User: How does a binder grip a site where greasy side chains are spread over helices, a loop and a terminal strand, with charged and polar groups among them? The target is a Sel1 repeat family protein from an Oceanospirillaceae bacterium, and the binder is a 91-residue minibinder.

Target: MHSLHPWQSQVLLSYSLEDEVDMSQSGGHEFKLACQYEYQQSYLRAQFWYQTSARKGHHQGQNNLAVIYALGRVEQASPVDALNWLLKSAEQGDPLAKRNLTCLRIDSQTLSNQRFVI

Starting binder: DEVEVDLSKYGSLLIRLLLTLLLKKIKENEEMRKAFVKAYKKSGGNMTLDEIADVIDKLAKKYAKDDPEKLKEYKFVLKHFREAIEKQKAQ

The predicted pose of the binder on its target:
């Protein structure tokens, strides 16, 4: 049993290379490429292509981008960015995103900044 | 004309994250940002979560009515925000 990142104890779900890609949406090719990089544990490259896929509106790309952010796989990720992409994916009806929203647990230390300037 | 919203005085971590997300989206639209700041200052920084949700709802309807994708985005995040507030009240 692998030791889980604190957020991973919530079993955040991602699509993998073995899952069927929704090719009815724009961004399916970028999503597939991102999955290949993630399999190789090339997280920065995976993040780039997931982001490209997600910006095109691809629901699986949005879900997987959110999970990369939530797991802290890239330095500039934040819980707010993870939540934003998860919500966009869930709005489209993505089943993994919906489950991830019900299981999301945020480390309180990640929210150390308790003030927002607007 | 900037203000600082003190997130620590509001509920659960999920509520604070949803509020942060809503405020970030409002900040992207200068007219909405200014209107929110005006309402927040008028309250003396003492808006309830329900009042915040109501204000943001009204601002989205007023300032994003000609941008259906943006309006949909605001409404979806607001839906989750209101649900989180109600869940907290039930506890």
């Amino acid at each position: 049993m692998h030791s889980l990142h604190p957020w991973q104890s919530q079993v955040l779900l991602s699509y993998s290379l073995e899952d069927e890609v929704d090719m009815s949406q724009s961004g399916g090719h970028e999503f597939k490429l991102a999955c290949q990089y993630e399999y190789q544990q090339s997280y920065l490259r995976a993040q780039f292509w997931y982001q490209t896929s997600a910006r095109k509106g691809h629901h699986q790309g949005q879900n997987n981008l959110a999970v990369i952010y939530a797991l802290g796989r890239v330095e500039q990720a934040s819980p707010v960015d993870a939540l934003n992409w998860l919500l966009k994916s869930a709005e489209q009806g993505d089943p993994l995103a919906k489950r991830n929203l019900t299981c999301l647990r945020i480390d309180s230390q990640t929210l150390s900044n308790q003030r927002f300037v607007i | 004309d900037e203000v600082e919203v003190d997130l620590s005085k509001y509920g659960s971590l999920l509520i604070r994250l949803l509020l942060t997300l809503l405020l970030k989206k409002i900040k992207e639209n200068e007219e909405m940002r200014k209107a929110f700041v005006k309402a927040y200052k008028k309250s003396g920084g003492n808006m309830t979560l329900d009042e915040i949700a109501d204000v943001i709802d009204k601002l989205a309807k007023k300032y994003a009515k000609d941008d259906p994708e943006k309006l949909k985005e605001y409404k979806f995040v607001l839906k989750h925000f209101r649900e989180a507030i109600e869940k907290q009240k039930a506890q």

Expert: It has to cover the nonpolar surfaces while leaving polar groups either a partner or access to water. This binder pairs a short strand with the target's terminal strand and brings its first, second and fourth helices against the site. Every structure and effect described here comes from computational prediction, not measurement.

User: Compare the mutant carrying S to L at position 8 with its parent, the starting binder. Which is predicted to bind more tightly?

Expert: Neither; they look equivalent. In the loop after the binder's strand, serine touches target Q114, whereas leucine touches target N113, and binder L7 gains contact with target F116. This seems an even exchange, and the parent stays.

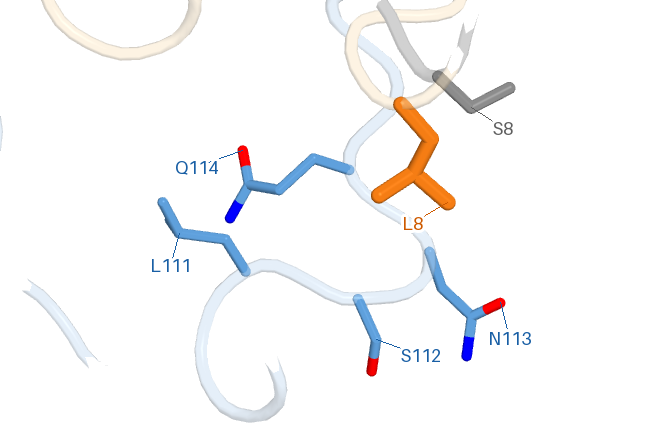
S to L at position 8, with the old side chain in gray, the new one in orange, and target L111, S112, N113 and Q114 in blue. Here and below, any dashes link polar atoms that lie close in one sampled model; the text goes by what most predictions agree on, which may be fewer bonds.

User: Good or bad for predicted binding: F to Y at position 36?

Expert: Neither good nor bad. Both rings meet target I118 from the binder's second helix. Binder S8 gains a backbone hydrogen bond with target Q114, without evident benefit, so phenylalanine remains.

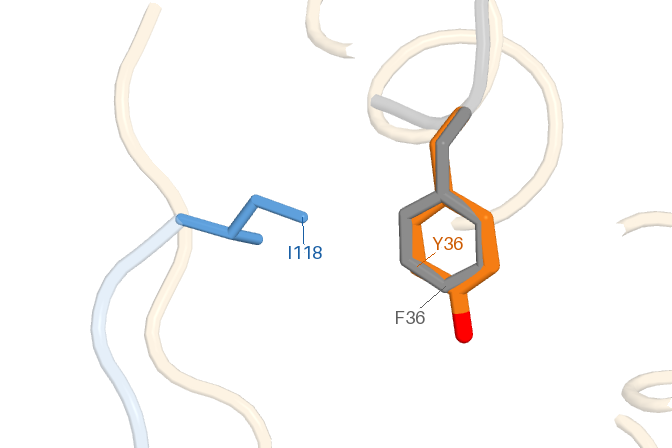
F to Y at position 36, beside target I118.

User: In the model, does T to E at position 20 tighten or loosen the complex?

Expert: It tightens the complex. Threonine, in the binder's first helix, lies against target V80 and F116. Glutamate keeps both contacts and adds a hydrogen bond to target Q114, probably because its carbon stem can cover nonpolar surface while its tip reaches a polar partner. Binder L7 also gains target F116 and binder L17 gains target W7, while binder S8 loses its contact with target Q114. This mutant becomes the parent.

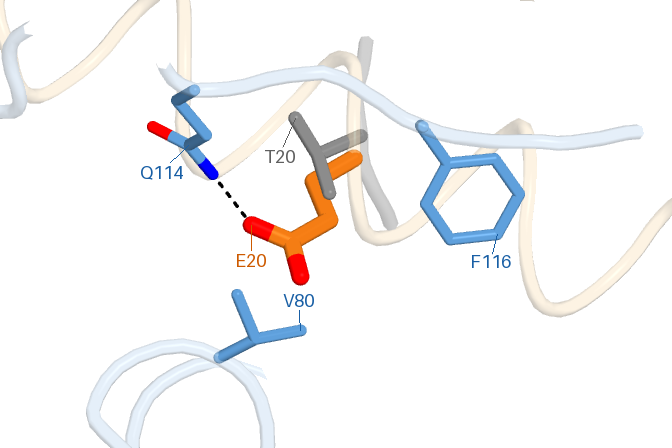
T to E at position 20, with target V80, Q114 and F116.

User: With binder E20 in place, does F to Y at position 36 weaken predicted binding?

Expert: No, binding looks unaffected. Either ring still rests against target I118, and the hydroxyl finds no hydrogen bond across the interface. The edit is left out.

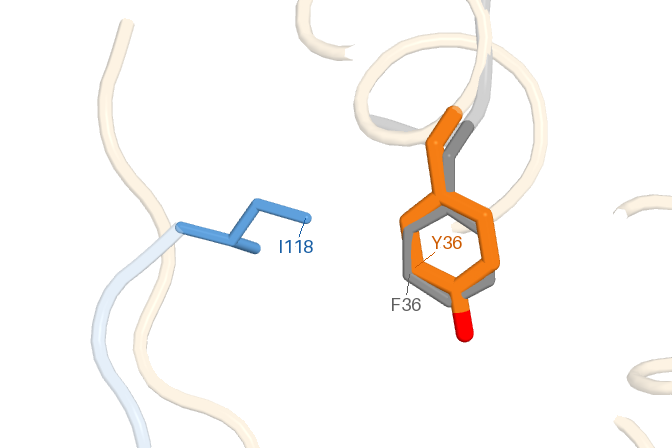
F to Y at position 36, shown with target I118.

User: Which is expected to hold the target more tightly, the parent or the mutant with R to I at position 33?

Expert: Neither stands out. Isoleucine touches target I118 from the binder's second helix, as arginine does. Binder E2 and L23 lose contact with that residue, and binder L17 with target W7, at no apparent net cost. Arginine stays, though its charge seems unnecessary here.

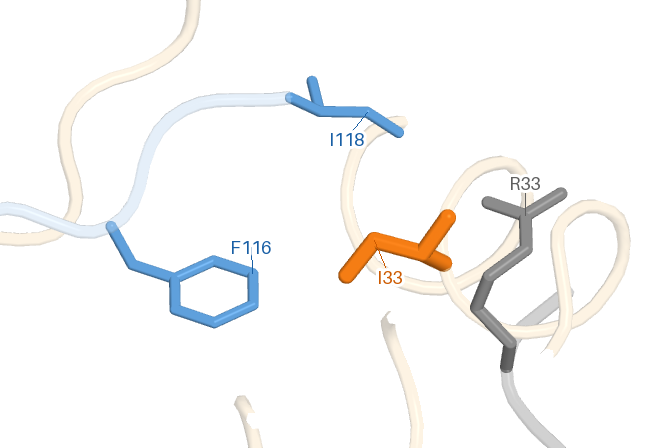
R to I at position 33, near target F116 and I118.

User: Is H to Y at position 80 good or bad for modelled binding?

Expert: Good. Histidine, in the binder's fourth helix, contacts target L87, while tyrosine extends to target L101 as well. The larger ring plausibly covers more of this leucine patch. Y80 joins E20 in the parent.

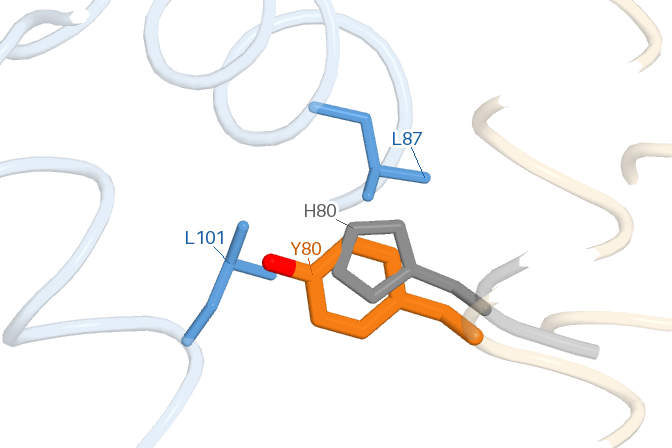
H to Y at position 80, with target L87 and L101.

User: Does Y to L at position 80 tighten or loosen the computed complex?

Expert: It loosens it greatly. Tyrosine spans target L87 and L101, but the leucine mutant cannot be placed reliably on the target, so its contacts are unknown. Since histidine and tyrosine both offer a flat ring with a polar group, shape or polarity may matter beyond greasiness alone. Tyrosine stays.

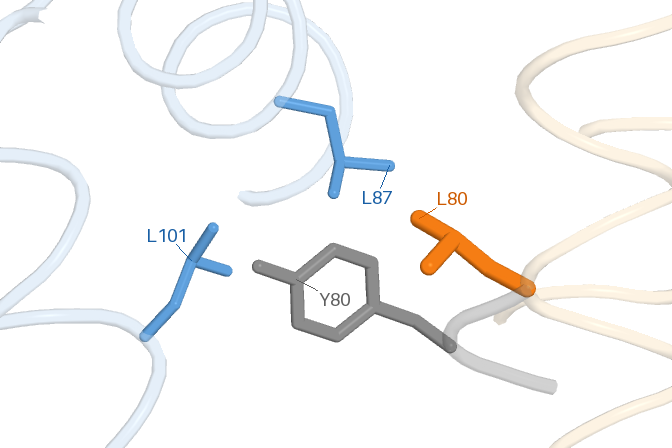
Y to L at position 80, with target L87 and L101.

User: Does K to W at position 27 weaken predicted binding?

Expert: Yes, it does. From the binder's first helix, lysine lies along target F116 and hydrogen bonds to the backbone of target V117. Tryptophan gives up both for contact with target I118, which binder E2 no longer touches. A flexible chain with a polar tip apparently suits this strand better than a bulky ring, and lysine is retained.

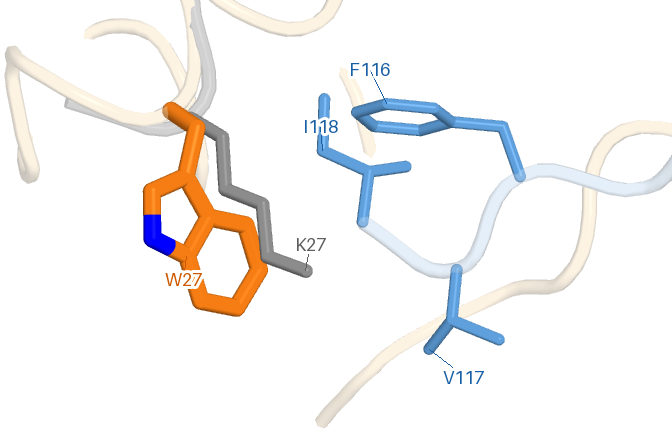
K to W at position 27, alongside target F116, V117 and I118.

User: Compare L to G at position 13 with the parent. Which binds more tightly in the model?

Expert: The glycine mutant. Leucine, in the binder's first helix, contacts target I106 and L111, whereas glycine only grazes these and target S108. Meanwhile binder R16 gains target L111, and binder L17 gains target V80 and L111. Removing the side chain may let its neighbours settle closer, although glycine usually costs helix stability. G13 is carried forward.

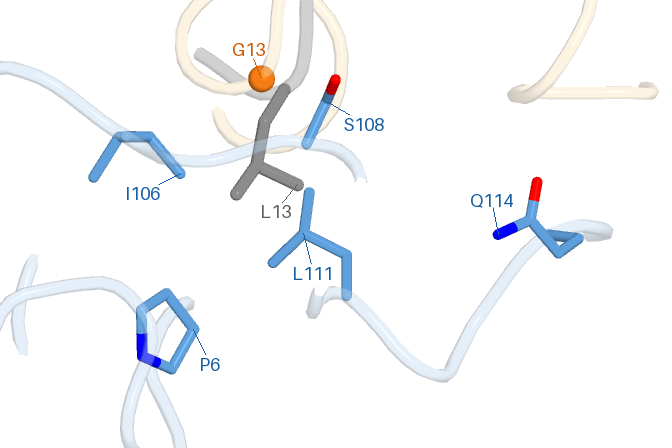
L to G at position 13, with target P6, I106, S108, L111 and Q114.

User: Good or bad for computed binding: L to Y at position 17?

Expert: Very bad. Leucine, also in the binder's first helix, nestles among target P79, V80, I106 and L111. Tyrosine loses target L111 and reaches target P6, keeping the rest. Its long ring and polar hydroxyl probably fit this nonpolar patch poorly. The parent keeps leucine.

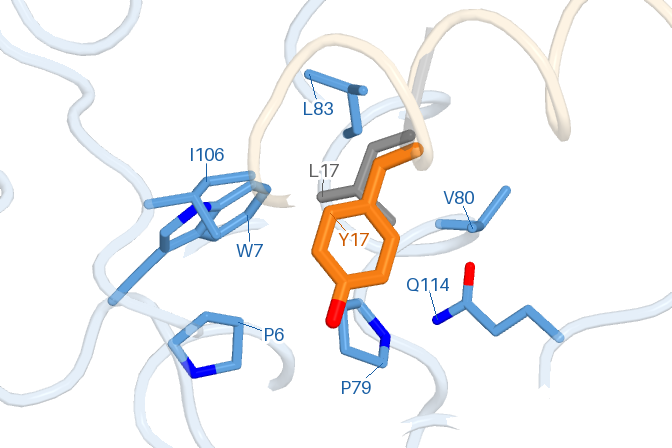
L to Y at position 17, among target residues including P6, P79, V80 and I106.

User: In the model, does F to K at position 76 tighten or loosen the complex?

Expert: It loosens it sharply. Phenylalanine, in the binder's fourth helix, covers target L87, A90 and E91. Lysine keeps only target E91, which binder K72 stops touching. An opposite charge nearby apparently cannot repay the lost nonpolar cover, so phenylalanine stays.

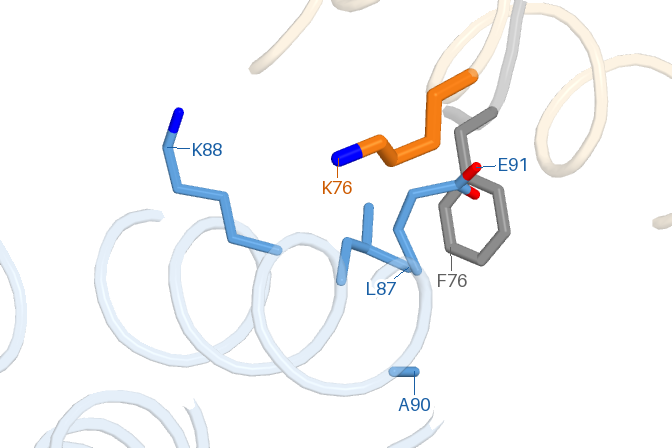
F to K at position 76, with target L87, K88, A90 and E91.

User: Is F to W at position 36 expected to weaken binding?

Expert: No, predicted binding is about the same. Tryptophan meets target I118 as phenylalanine does, while binder K27 gains contact with that residue and binder V37 loses it. The position seems indifferent to which of these rings it carries, and the parent is unchanged.

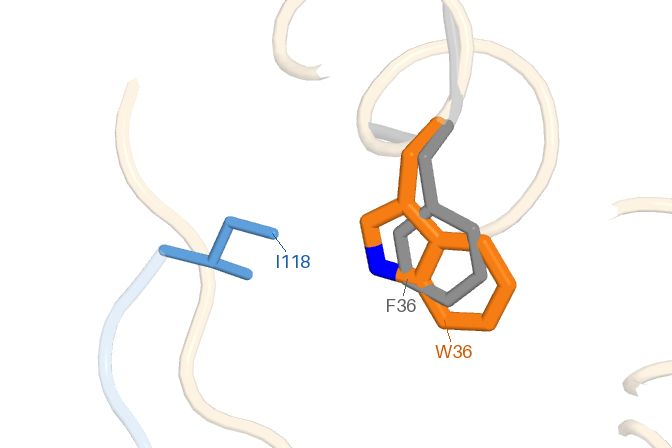
F to W at position 36, next to target I118.

User: Between the parent and the mutant with L to F at position 17, which has the tighter predicted grip?

Expert: The parent does. Phenylalanine keeps leucine's contacts with target P79, V80, I106 and L111 and adds target P6, so the contacts alone do not explain the decline. Both aromatics fare worse here, suggesting a shape mismatch that tyrosine's hydroxyl aggravates. Leucine remains.

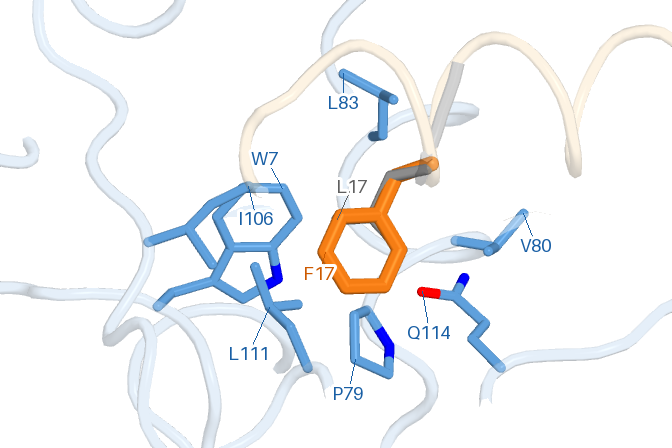
L to F at position 17, among target residues including P79, V80, I106 and L111.

User: Is V to A at position 3 good or bad for predicted binding?

Expert: Neither. This residue in the binder's strand makes a backbone hydrogen bond with target I118, which alanine preserves. That probably explains the tolerance, even though binder E2 loses contact with target I118. Valine stays.

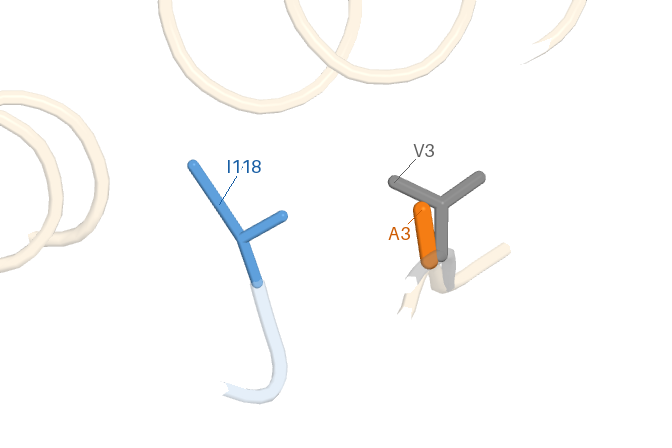
V to A at position 3, beside target I118.

User: Does L to T at position 18 tighten or loosen the modelled complex?

Expert: It tightens it. Leucine, in the binder's first helix, presses against target L83, which threonine hardly reaches. Binder L17 now meets target L83 and releases target L111, and binder Y80 gains a hydrogen bond to the backbone of target L101. The smaller residue may allow the helices to seat better. T18 enters the parent.

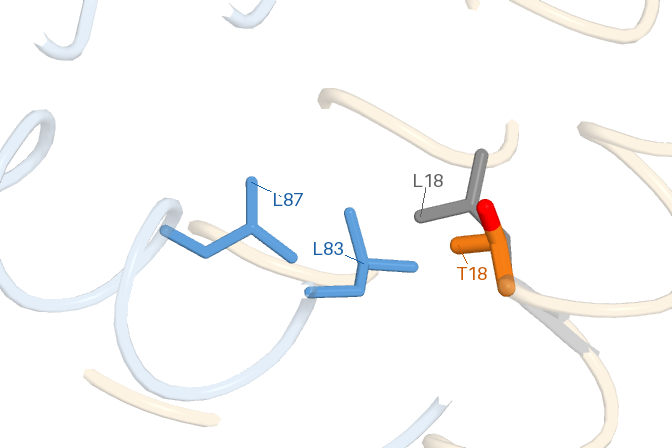
L to T at position 18, with target L83 and L87.

User: Does L to M at position 21 weaken predicted binding?

Expert: Yes, by a lot. Leucine, in the binder's first helix, sits against target V80, L83 and N84; methionine trades target V80 for L87. The salt bridge from binder K24 to target D81 disappears, as do the hydrogen bonds from binder K25 to target N84 and binder Y80 to target L101. New contacts from binder G11 and R16 to target S108 do not compensate. The longer chain may shift the binder's seating, and leucine is kept.

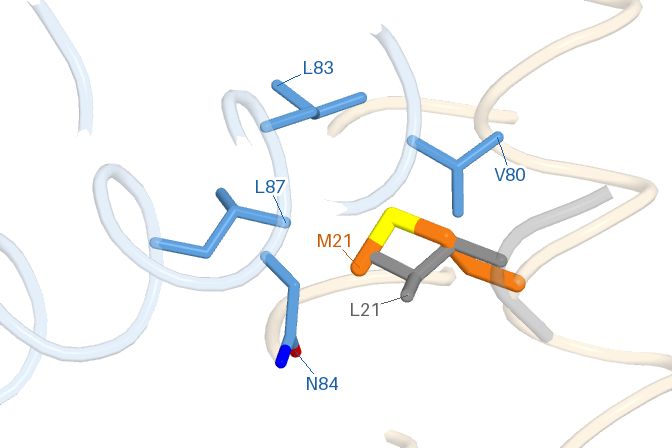
L to M at position 21, with target V80, L83, N84 and L87.

User: Which design comes out best overall?

Expert: The one combining T to E at position 20, H to Y at position 80, L to G at position 13 and L to T at position 18. It is predicted to bind far better than the starting binder, with a confidently modelled interface.

Final binder: DEVEVDLSKYGSGLIRLTLELLLKKIKENEEMRKAFVKAYKKSGGNMTLDEIADVIDKLAKKYAKDDPEKLKEYKFVLKYFREAIEKQKAQ

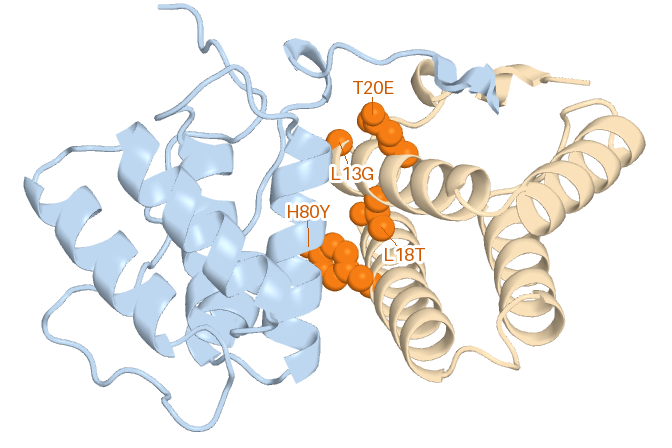
The whole final complex, with the target in pale blue, the binder in pale orange, and side chains that differ from the start as orange spheres.

User: What does this target want from a binder?

Expert: Against the target's helices, the predictions favor leucines at binder positions 17 and 21, phenylalanine at 76 and tyrosine at 80, bordered by salt bridges from binder K24 to target D81 and binder E73 to target K88. They favor smaller residues at binder positions 13 and 18, where less direct contact may help neighbours fit.

Along the target's terminal strand, they favor backbone pairing, supported by long side chains with polar tips. Binder K27 and E20 both lie against target F116 while forming hydrogen bonds, with E20 bonding to target N113 in the final design. Binder positions 3, 33 and 36, around target I118, tolerate the edits tried.

In the binder, the predictions argue against aromatics at 17, methionine at 21, tryptophan at 27, lysine at 76 and leucine at 80. Side chains shaped to their own patch do better than added bulk or greasiness alone.